# Fitting a minibinder to a mixed hydrophobic and charged site on a RelE/ParE toxin

This site poses a problem of mixed chemistry: aromatic and aliphatic side chains lie among lysines, arginines and a glutamate on a mostly helical surface. Covering nonpolar groups is generally favorable, but burying a charge without a partner is costly. The target is a type II toxin-antitoxin system RelE/ParE family toxin from Parabacteroides, possibly just one domain of it, and the binder is a 72-residue minibinder.

Target sequence: MEIRSSKLFKQQVTDLVCYLKVTFGKRIAFRVKSEIEKKVFLLKLFPNMGTVEPLLEEEPLVYRYLVIKHNKILYTVEENYIFIHLLWDCRQDPGHLMELIKDVD

Starting binder: SLYQRLEKELDKGVELLRKKFGKDPKKVEEAAKKEAKKYFKEKFKDQLKDPKFKEGIEGMTKFAVRDFIYLN

The predicted pose of the binder on its target:
């Protein structure tokens, strides 16, 4: 199944990897980038592997997430593709997730 | 679950490569690809009838070799 991702998600991953590289070095940054890529690859084989996001249960779409350290990769399974909406830092206020999801392109 | 088994076997595949090719991973990339592919085909032989799993083996091989080269 095809994977598509928002501009926001792509920017969030770039920002995270850059932050980790500056703060903790190339090895840690590459490890986290590799984990994201592996989880996204597995999603192509198992679209429903992610946990349903309870904070978004009232939304029309069924939002699911995959976990990498303190982050969620938030996605939906569409008719012919998987759409990755955003990368969410679980240490943030949950209310911000509800606001951020509305701005995803 | 099958996806959890895939994740576990991917980690084991990386460890297999480290054990077999531990010095200078970049010089042994093609040999490592062959070995990882052989390992995953053996571990998931019952699933190889599904074309999605054939593509899955290629992806698992790619990630295992990359992690072996860059995360040793």
């Amino acid at each position: 199944m095809e994977i598509r991702s928002s501009k926001l998600f792509k920017q969030q991953v770039t920002d995270l990897v850059c932050y980790l590289k500056v703060t903790f070095g190339k090895r840690i940054a590459f490890r986290v980038k590799s984990e994201i890529e592996k989880k996204v690859f597995l999603l192509k084989l198992f679209p429903n592997m992610g946990t349903v996001e309870p904070l978004l249960e009232e939304e029309p779409l069924v939002y699911r997430y995959l976990v990498i350290k303190h982050n969620k990769i938030l996605y939906t399974v569409e008719e012919n593709y998987i759409f990755i909406h955003l990368l969410w830092d679980c240490r943030q206020d949950p209310g911000h997730l509800m606001e951020l999801i509305k701005d995803v392109d | 679950s099958l996806y959890q088994r895939l994740e576990k076997e991917l980690d084991k595949g990386v460890e297999l490569l480290r054990k077999k090719f531990g010095k200078d991973p970049k010089k042994v990339e093609e040999a490592a690809k062959k070995e990882a592919k052989k390992y995953f085909k053996e571990k998931f032989k019952d699933q190889l009838k599904d074309p999605k799993f054939k593509e899955g083996i290629e992806g698992m091989t790619k990630f295992a070799v990359r992690d072996f080269i860059y995360l040793n």

All structures and binding outcomes here are computed from modeled complexes, not measured.

At the start, binder helix 1 lies against target Lys38, Lys39, Leu42, Phe46 and Met49, while helix 3 and the terminal loop run along the target from Phe46 to Arg27. Each trial modifies the best design so far, called the parent.

## Trial 1: L6S

For binding to the target, L6S is predicted to be strongly detrimental. Binder Leu6, in helix 1, rests against target Leu42 and Phe46. The variant cannot be placed reliably, but a small polar serine probably covers that greasy patch poorly. Leucine stays.

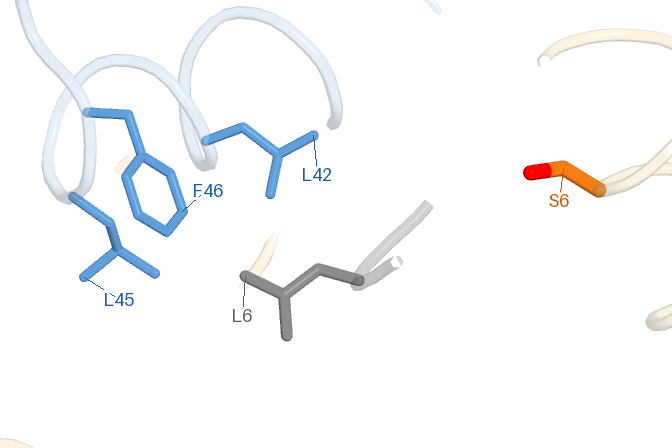
L6S overlaid on the parent's pose near target Leu42, Leu45 and Phe46, with the old side chain gray, the new one orange and target residues blue. These views use one predicted model apiece and draw its polar contacts as dashes; the description keeps to bonds found in a majority of the models.

## Trial 2: R66E

With R66E on the binder, predicted affinity decreases relative to the parent. Binder Arg66, in helix 3, leans on target Phe30, hydrogen-bonds to Ser34 and forms a salt bridge with Glu37. The variant's contacts are uncertain, though glutamate would plausibly repel target Glu37. The substitution is dropped.

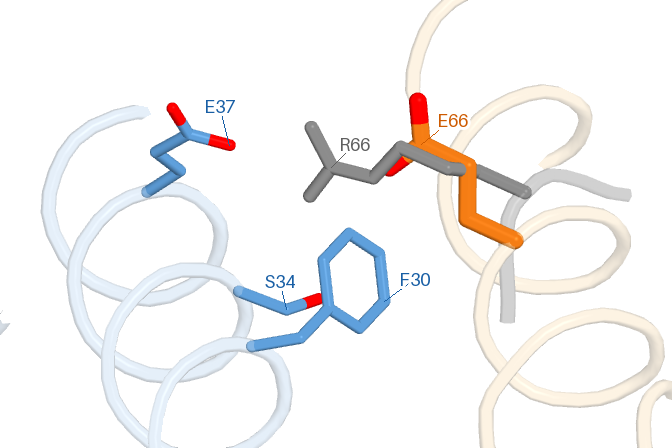
R66E beside target Phe30, Ser34 and Glu37.

## Trial 3: K52R, G56Q, D67Y

K52R, G56Q and D67Y leave the binder's modeled hold looser than the parent's. In helix 3, binder Lys52 contacts target Leu45, Gly56 grazes target Phe41 and Leu45, and Asp67 hydrogen-bonds to target Ser34 while pairing with Lys38. No dependable pose emerges. Losing the aspartate's charge is a reasonable suspect, but the substitutions cannot be separated, and none is kept.

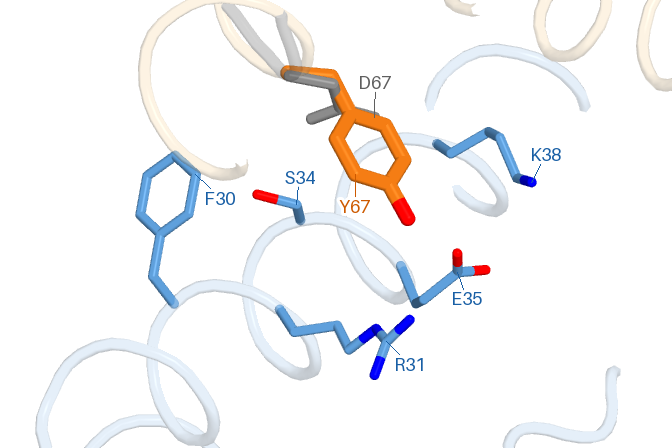
D67Y near target Phe30, Ser34 and Lys38.

## Trial 4: L71R

L71R is predicted to be about neutral for binding. Binder Leu71, in the terminal loop, lies against target Phe30 and Arg31 and makes a backbone hydrogen bond to Arg27. Arginine keeps only the Phe30 packing and brings like charge near Arg31, while binder Phe53 loses target Phe46. These contacts don't explain the tolerance. The parent stands.

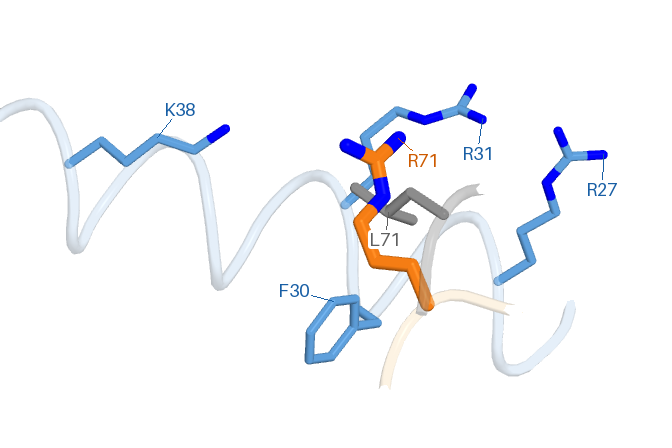
L71R with target Arg27, Phe30 and Arg31.

## Trial 5: Y3F

The Y3F variant roughly matches the parent in computed affinity. Binder Tyr3, in helix 1, contacts target Phe46 and Met49, whereas phenylalanine contacts Leu42 and Met49. The hydroxyl seems dispensable, with one nonpolar contact traded for another. The substitution is not adopted.

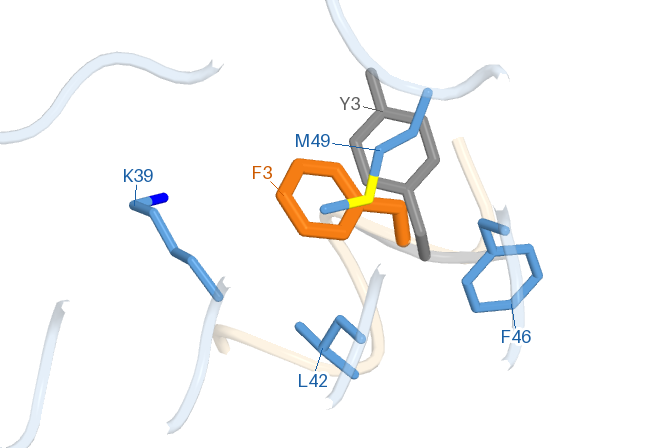
Y3F among target Leu42, Phe46 and Met49.

## Trial 6: R66L, Y70E, N72Y

R66L, Y70E and N72Y leave the predicted grip far looser. Binder Arg66 and Tyr70 both cover target Phe30, and Asn72 makes a backbone hydrogen bond to target Arg27. The variant has no trustworthy placement. Removing the salt bridge to target Glu37 while putting a carboxylate beside Phe30 could be doubly costly. The set is discarded.

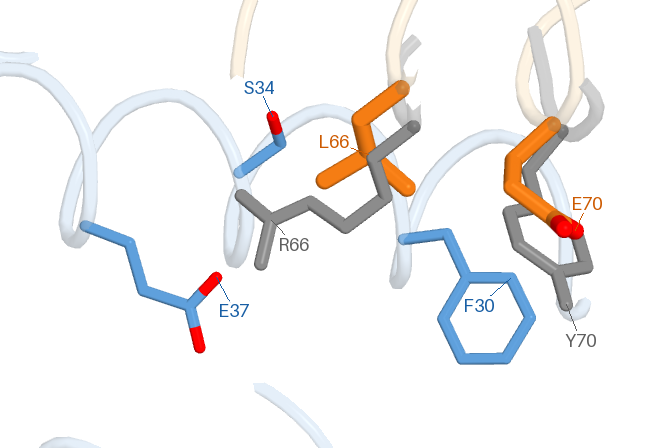
R66L and Y70E near target Phe30, Ser34 and Glu37.

## Trial 7: G13A

For modeled binding, G13A is essentially neutral. Neither glycine nor alanine at this binder helix 1 position touches the target consistently. Alanine generally favors helices, but no benefit shows here, so glycine remains.

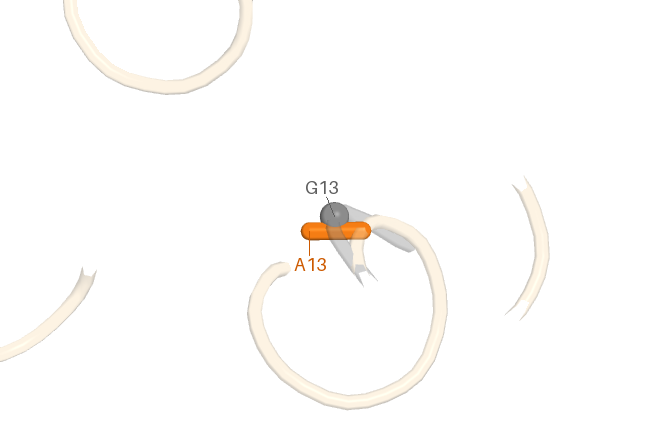
G13A, with no target residue close enough to draw.

## Trial 8: R66Y, D67S, N72D

With R66Y, D67S and N72D, expected affinity falls below the parent's. Binder Arg66 and Asp67 pair with target Glu37 and Lys38, and binder Asn72 reaches target Arg27. The new arrangement is unresolved. Tyrosine and serine can hydrogen-bond but cannot replace salt bridges, which may contribute. Nothing carries forward.

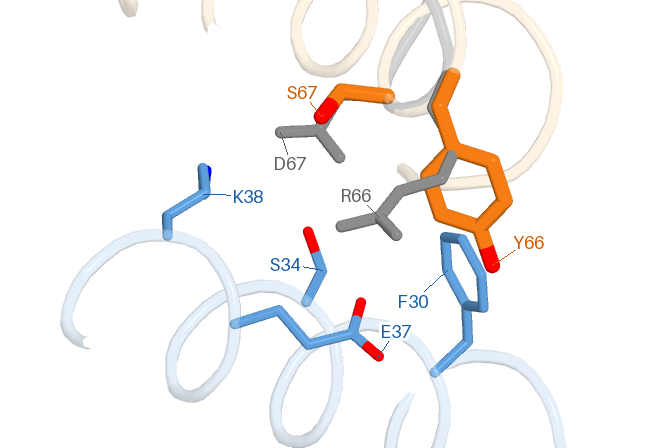
R66Y and D67S overlaid on the parent's pose beside target Phe30, Ser34, Glu37 and Lys38.

## Trial 9: L10G, R66H, N72G

L10G, R66H and N72G loosen the computed hold greatly. Binder Leu10, in helix 1, lies along target Lys38, and glycine offers no side chain to do so. Histidine is shorter than binder Arg66 and mostly neutral, probably a poorer partner for target Glu37. Without a credible pose, the fate of binder Asn72's hydrogen bond is unknown. The parent is retained.

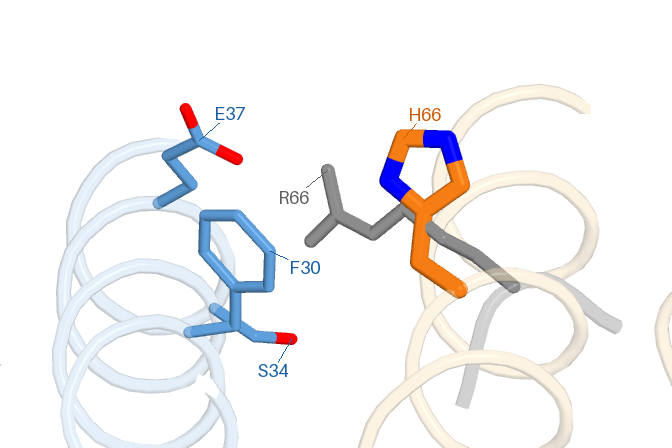
R66H with target Phe30, Ser34 and Glu37.

## Trial 10: F63Y

F63Y is computed to be roughly neutral for binding. Binder Phe63, in helix 3, sits against target Glu37, Lys38 and Phe41. Tyrosine does the same, and binder Met60 gains contact with target Phe41. The shared ring seems to do the work, and phenylalanine stays.

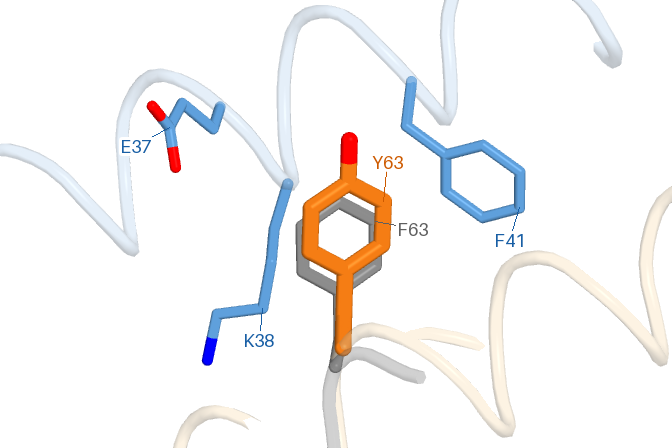
F63Y against target Glu37, Lys38 and Phe41.

## Trial 11: D67Q

The D67Q variant has lower predicted affinity than the parent. Binder Asp67 hydrogen-bonds to target Ser34 and forms a salt bridge with Lys38, while glutamine's contacts cannot be assigned. This lone substitution suggests that polarity is not enough, and that aspartate's charge, shorter reach or both matter. Aspartate is kept.

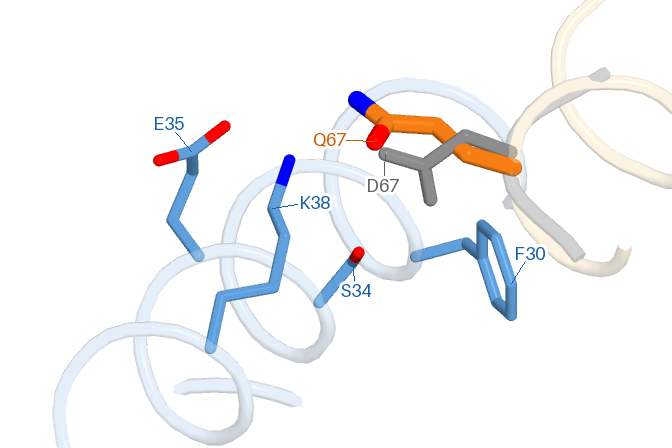
D67Q overlaid on the parent's pose near target Ser34, Glu35 and Lys38.

## Trial 12: Y3F, M60E, D67Y

Y3F, M60E and D67Y leave the modeled hold much looser, and the pose is uncertain. Y3F alone is tolerated, so suspicion falls on the others. Binder Met60 only brushes target Phe41, but glutamate could put a charge by that ring, while D67Y removes the charge partner of target Lys38. All are dropped.

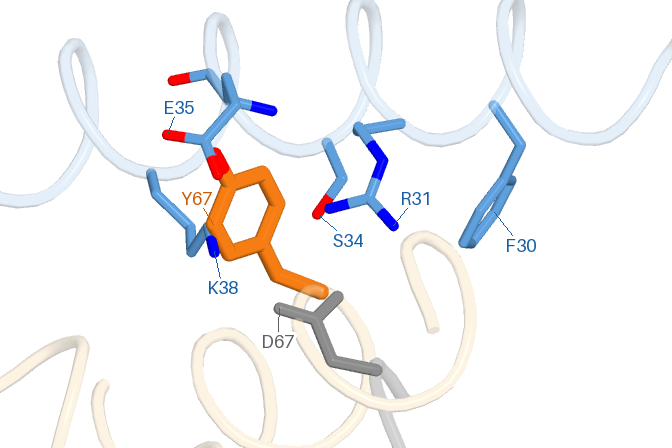
D67Y overlaid on the parent's pose near target Phe30, Ser34 and Lys38.

## Trial 13: L6V

For binding to the target, L6V is predicted to be beneficial. Valine retains leucine's contacts with target Leu42 and Phe46. Elsewhere, binder Met60 gains target Phe41, while binder Leu10 and Phe53 lose their packing against target Lys38 and Phe46, respectively. Considering the serine result, a smaller side chain may let the helices settle better, provided it stays nonpolar. This becomes the parent.

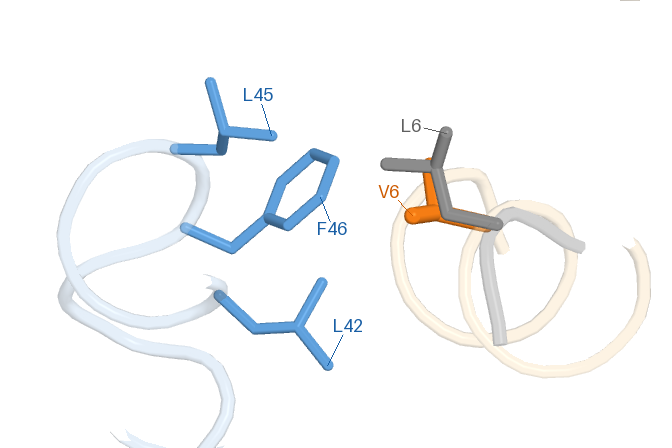
L6V beside target Leu42, Leu45 and Phe46.

## Trial 14: L2V, G56W, R66I

With L2V, G56W and R66I, computed affinity decreases. Binder Val2 keeps leucine's contact with target Phe46, and Trp56 reaches target Leu45 and Phe46. Binder Glu55 gains a salt bridge to target Lys44, and Leu71 a backbone hydrogen bond to target Arg31.

However, binder Ile66 keeps target Phe30 without the Glu37 salt bridge, and binder Asp67 loses target Ser34 and Lys38. Those polar losses seem to outweigh the gains. The parent stands.

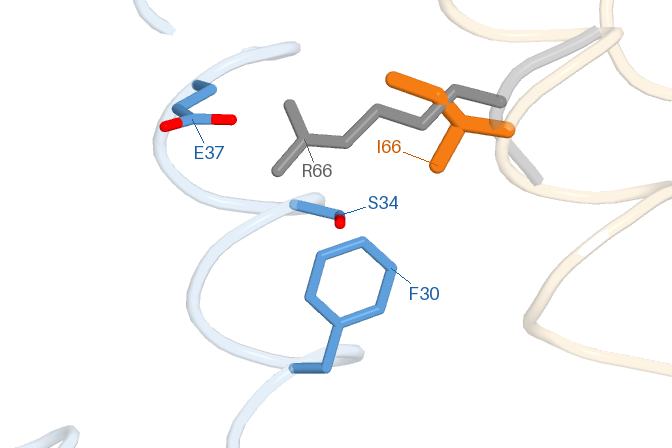
R66I near target Phe30, Ser34 and Glu37.

## Trial 15: L2A, E7Q, D67L

L2A, E7Q and D67L leave the expected hold far looser. Binder Leu2 covers target Phe46, Glu7 pairs with target Lys39 and touches Leu42, and Asp67 pairs with target Lys38. The variant cannot be positioned with confidence. Trimming nonpolar surface while removing both lysines' partners is a plausible cause, and the set is discarded.

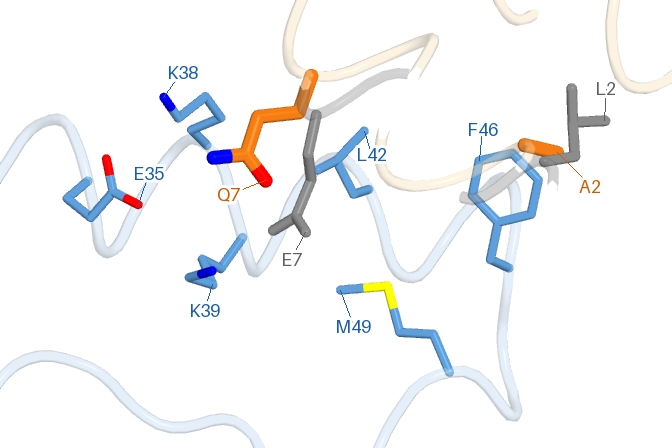
E7Q and L2A with target Lys39, Leu42, Phe46 and Met49.

## Trial 16: G59T

G59T is modeled as beneficial for binding. Binder Gly59, in helix 3, hardly reaches target Phe41, whereas threonine sits against it. Binder Phe53 also gains target Leu45. The small branched side chain probably fills space that glycine leaves empty. G59T joins L6V in the parent.

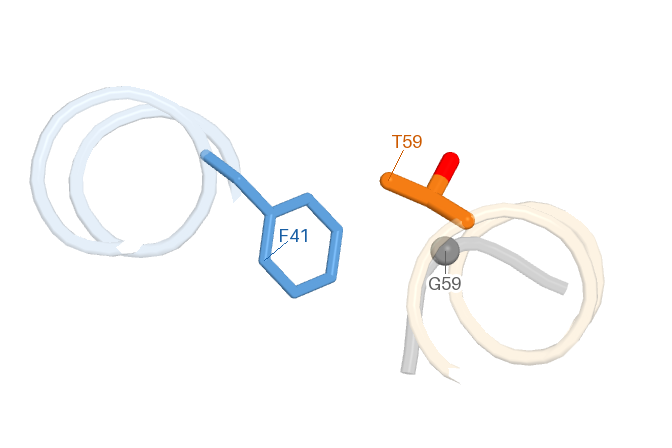
G59T next to target Phe41.

## Trial 17: E7L, F63Q, R66V

The variant with E7L, F63Q and R66V has much lower predicted affinity. Binder Glu7 and Arg66 supply salt bridges to target Lys39 and Glu37, and Phe63 lays its ring against target Phe41. No reliable pose is found, but the replacements lack those charges and that ring, any of which could matter. None is retained.

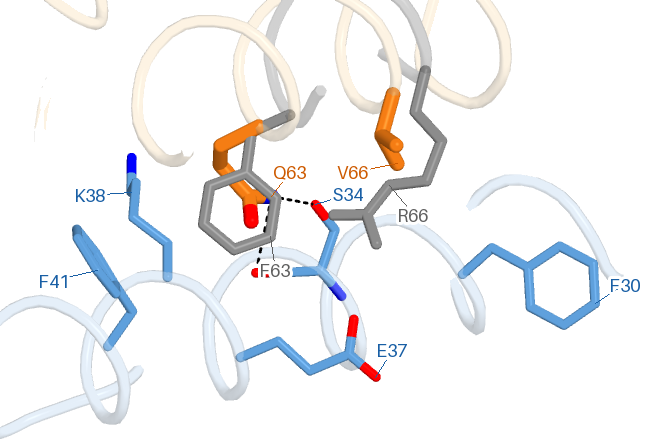
F63Q and R66V near target Phe30, Glu37, Lys38 and Phe41.

## Trial 18: Y3H, L10M, K54A

Y3H, L10M and K54A leave the predicted hold tighter than the parent's. Binder His3 keeps tyrosine's contacts with target Phe46 and Met49. Where binder Leu10 only skims target Lys38, flexible methionine lies against both Lys38 and Phe41. Binder position 54, in helix 3, has no steady target contact before or after. Methionine's reach is a tempting explanation, but no variant isolates it. All three are kept.

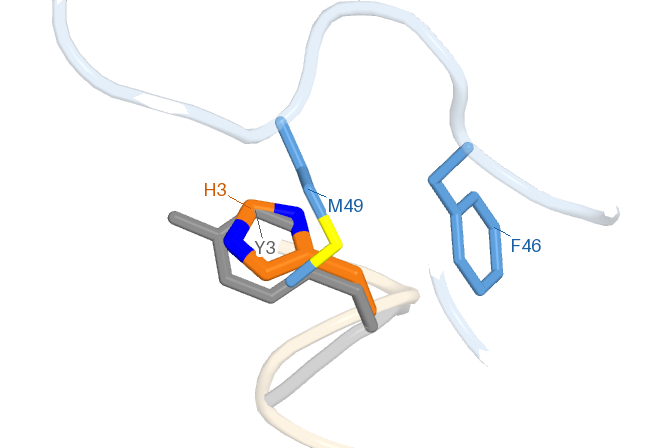
Y3H beside target Phe46 and Met49.

## The resulting design

The best design carries Y3H, L6V, L10M, K54A and G59T. It is predicted to bind far better than the starting binder, with a confidently modeled interface.

Final binder: SLHQRVEKEMDKGVELLRKKFGKDPKKVEEAAKKEAKKYFKEKFKDQLKDPKFAEGIETMTKFAVRDFIYLN

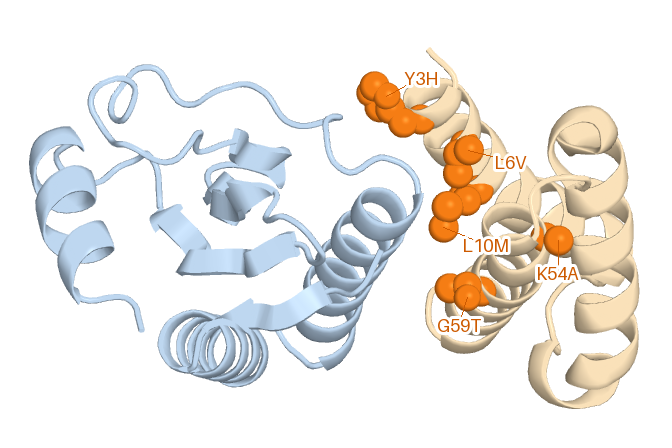
The whole final complex, with the target pale blue, the binder pale orange and side chains that differ from the start as orange spheres.

## What this target wants from a binder

The predictions favor close packing over target Phe41, Leu42, Leu45, Phe46 and Met49. Binder position 6 prefers a compact hydrophobe, with valine ahead of leucine and serine far behind, and position 59 prefers threonine to glycine. Binder Met10, Thr59, Met60 and Phe63 gather around target Phe41. Positions 3 and 63 accept the aromatic swaps tried.

They also favor complementary charges: binder Arg66 opposite target Glu37, and binder Asp67 opposite target Ser34 and Lys38. Binder Glu7 pairs with target Lys39, though it is never tested alone.

Avoid a small polar residue at position 6, and be wary of trading Arg66 or Asp67 for extra packing. Every variant that replaces either, alone or in combination, is predicted to bind more weakly.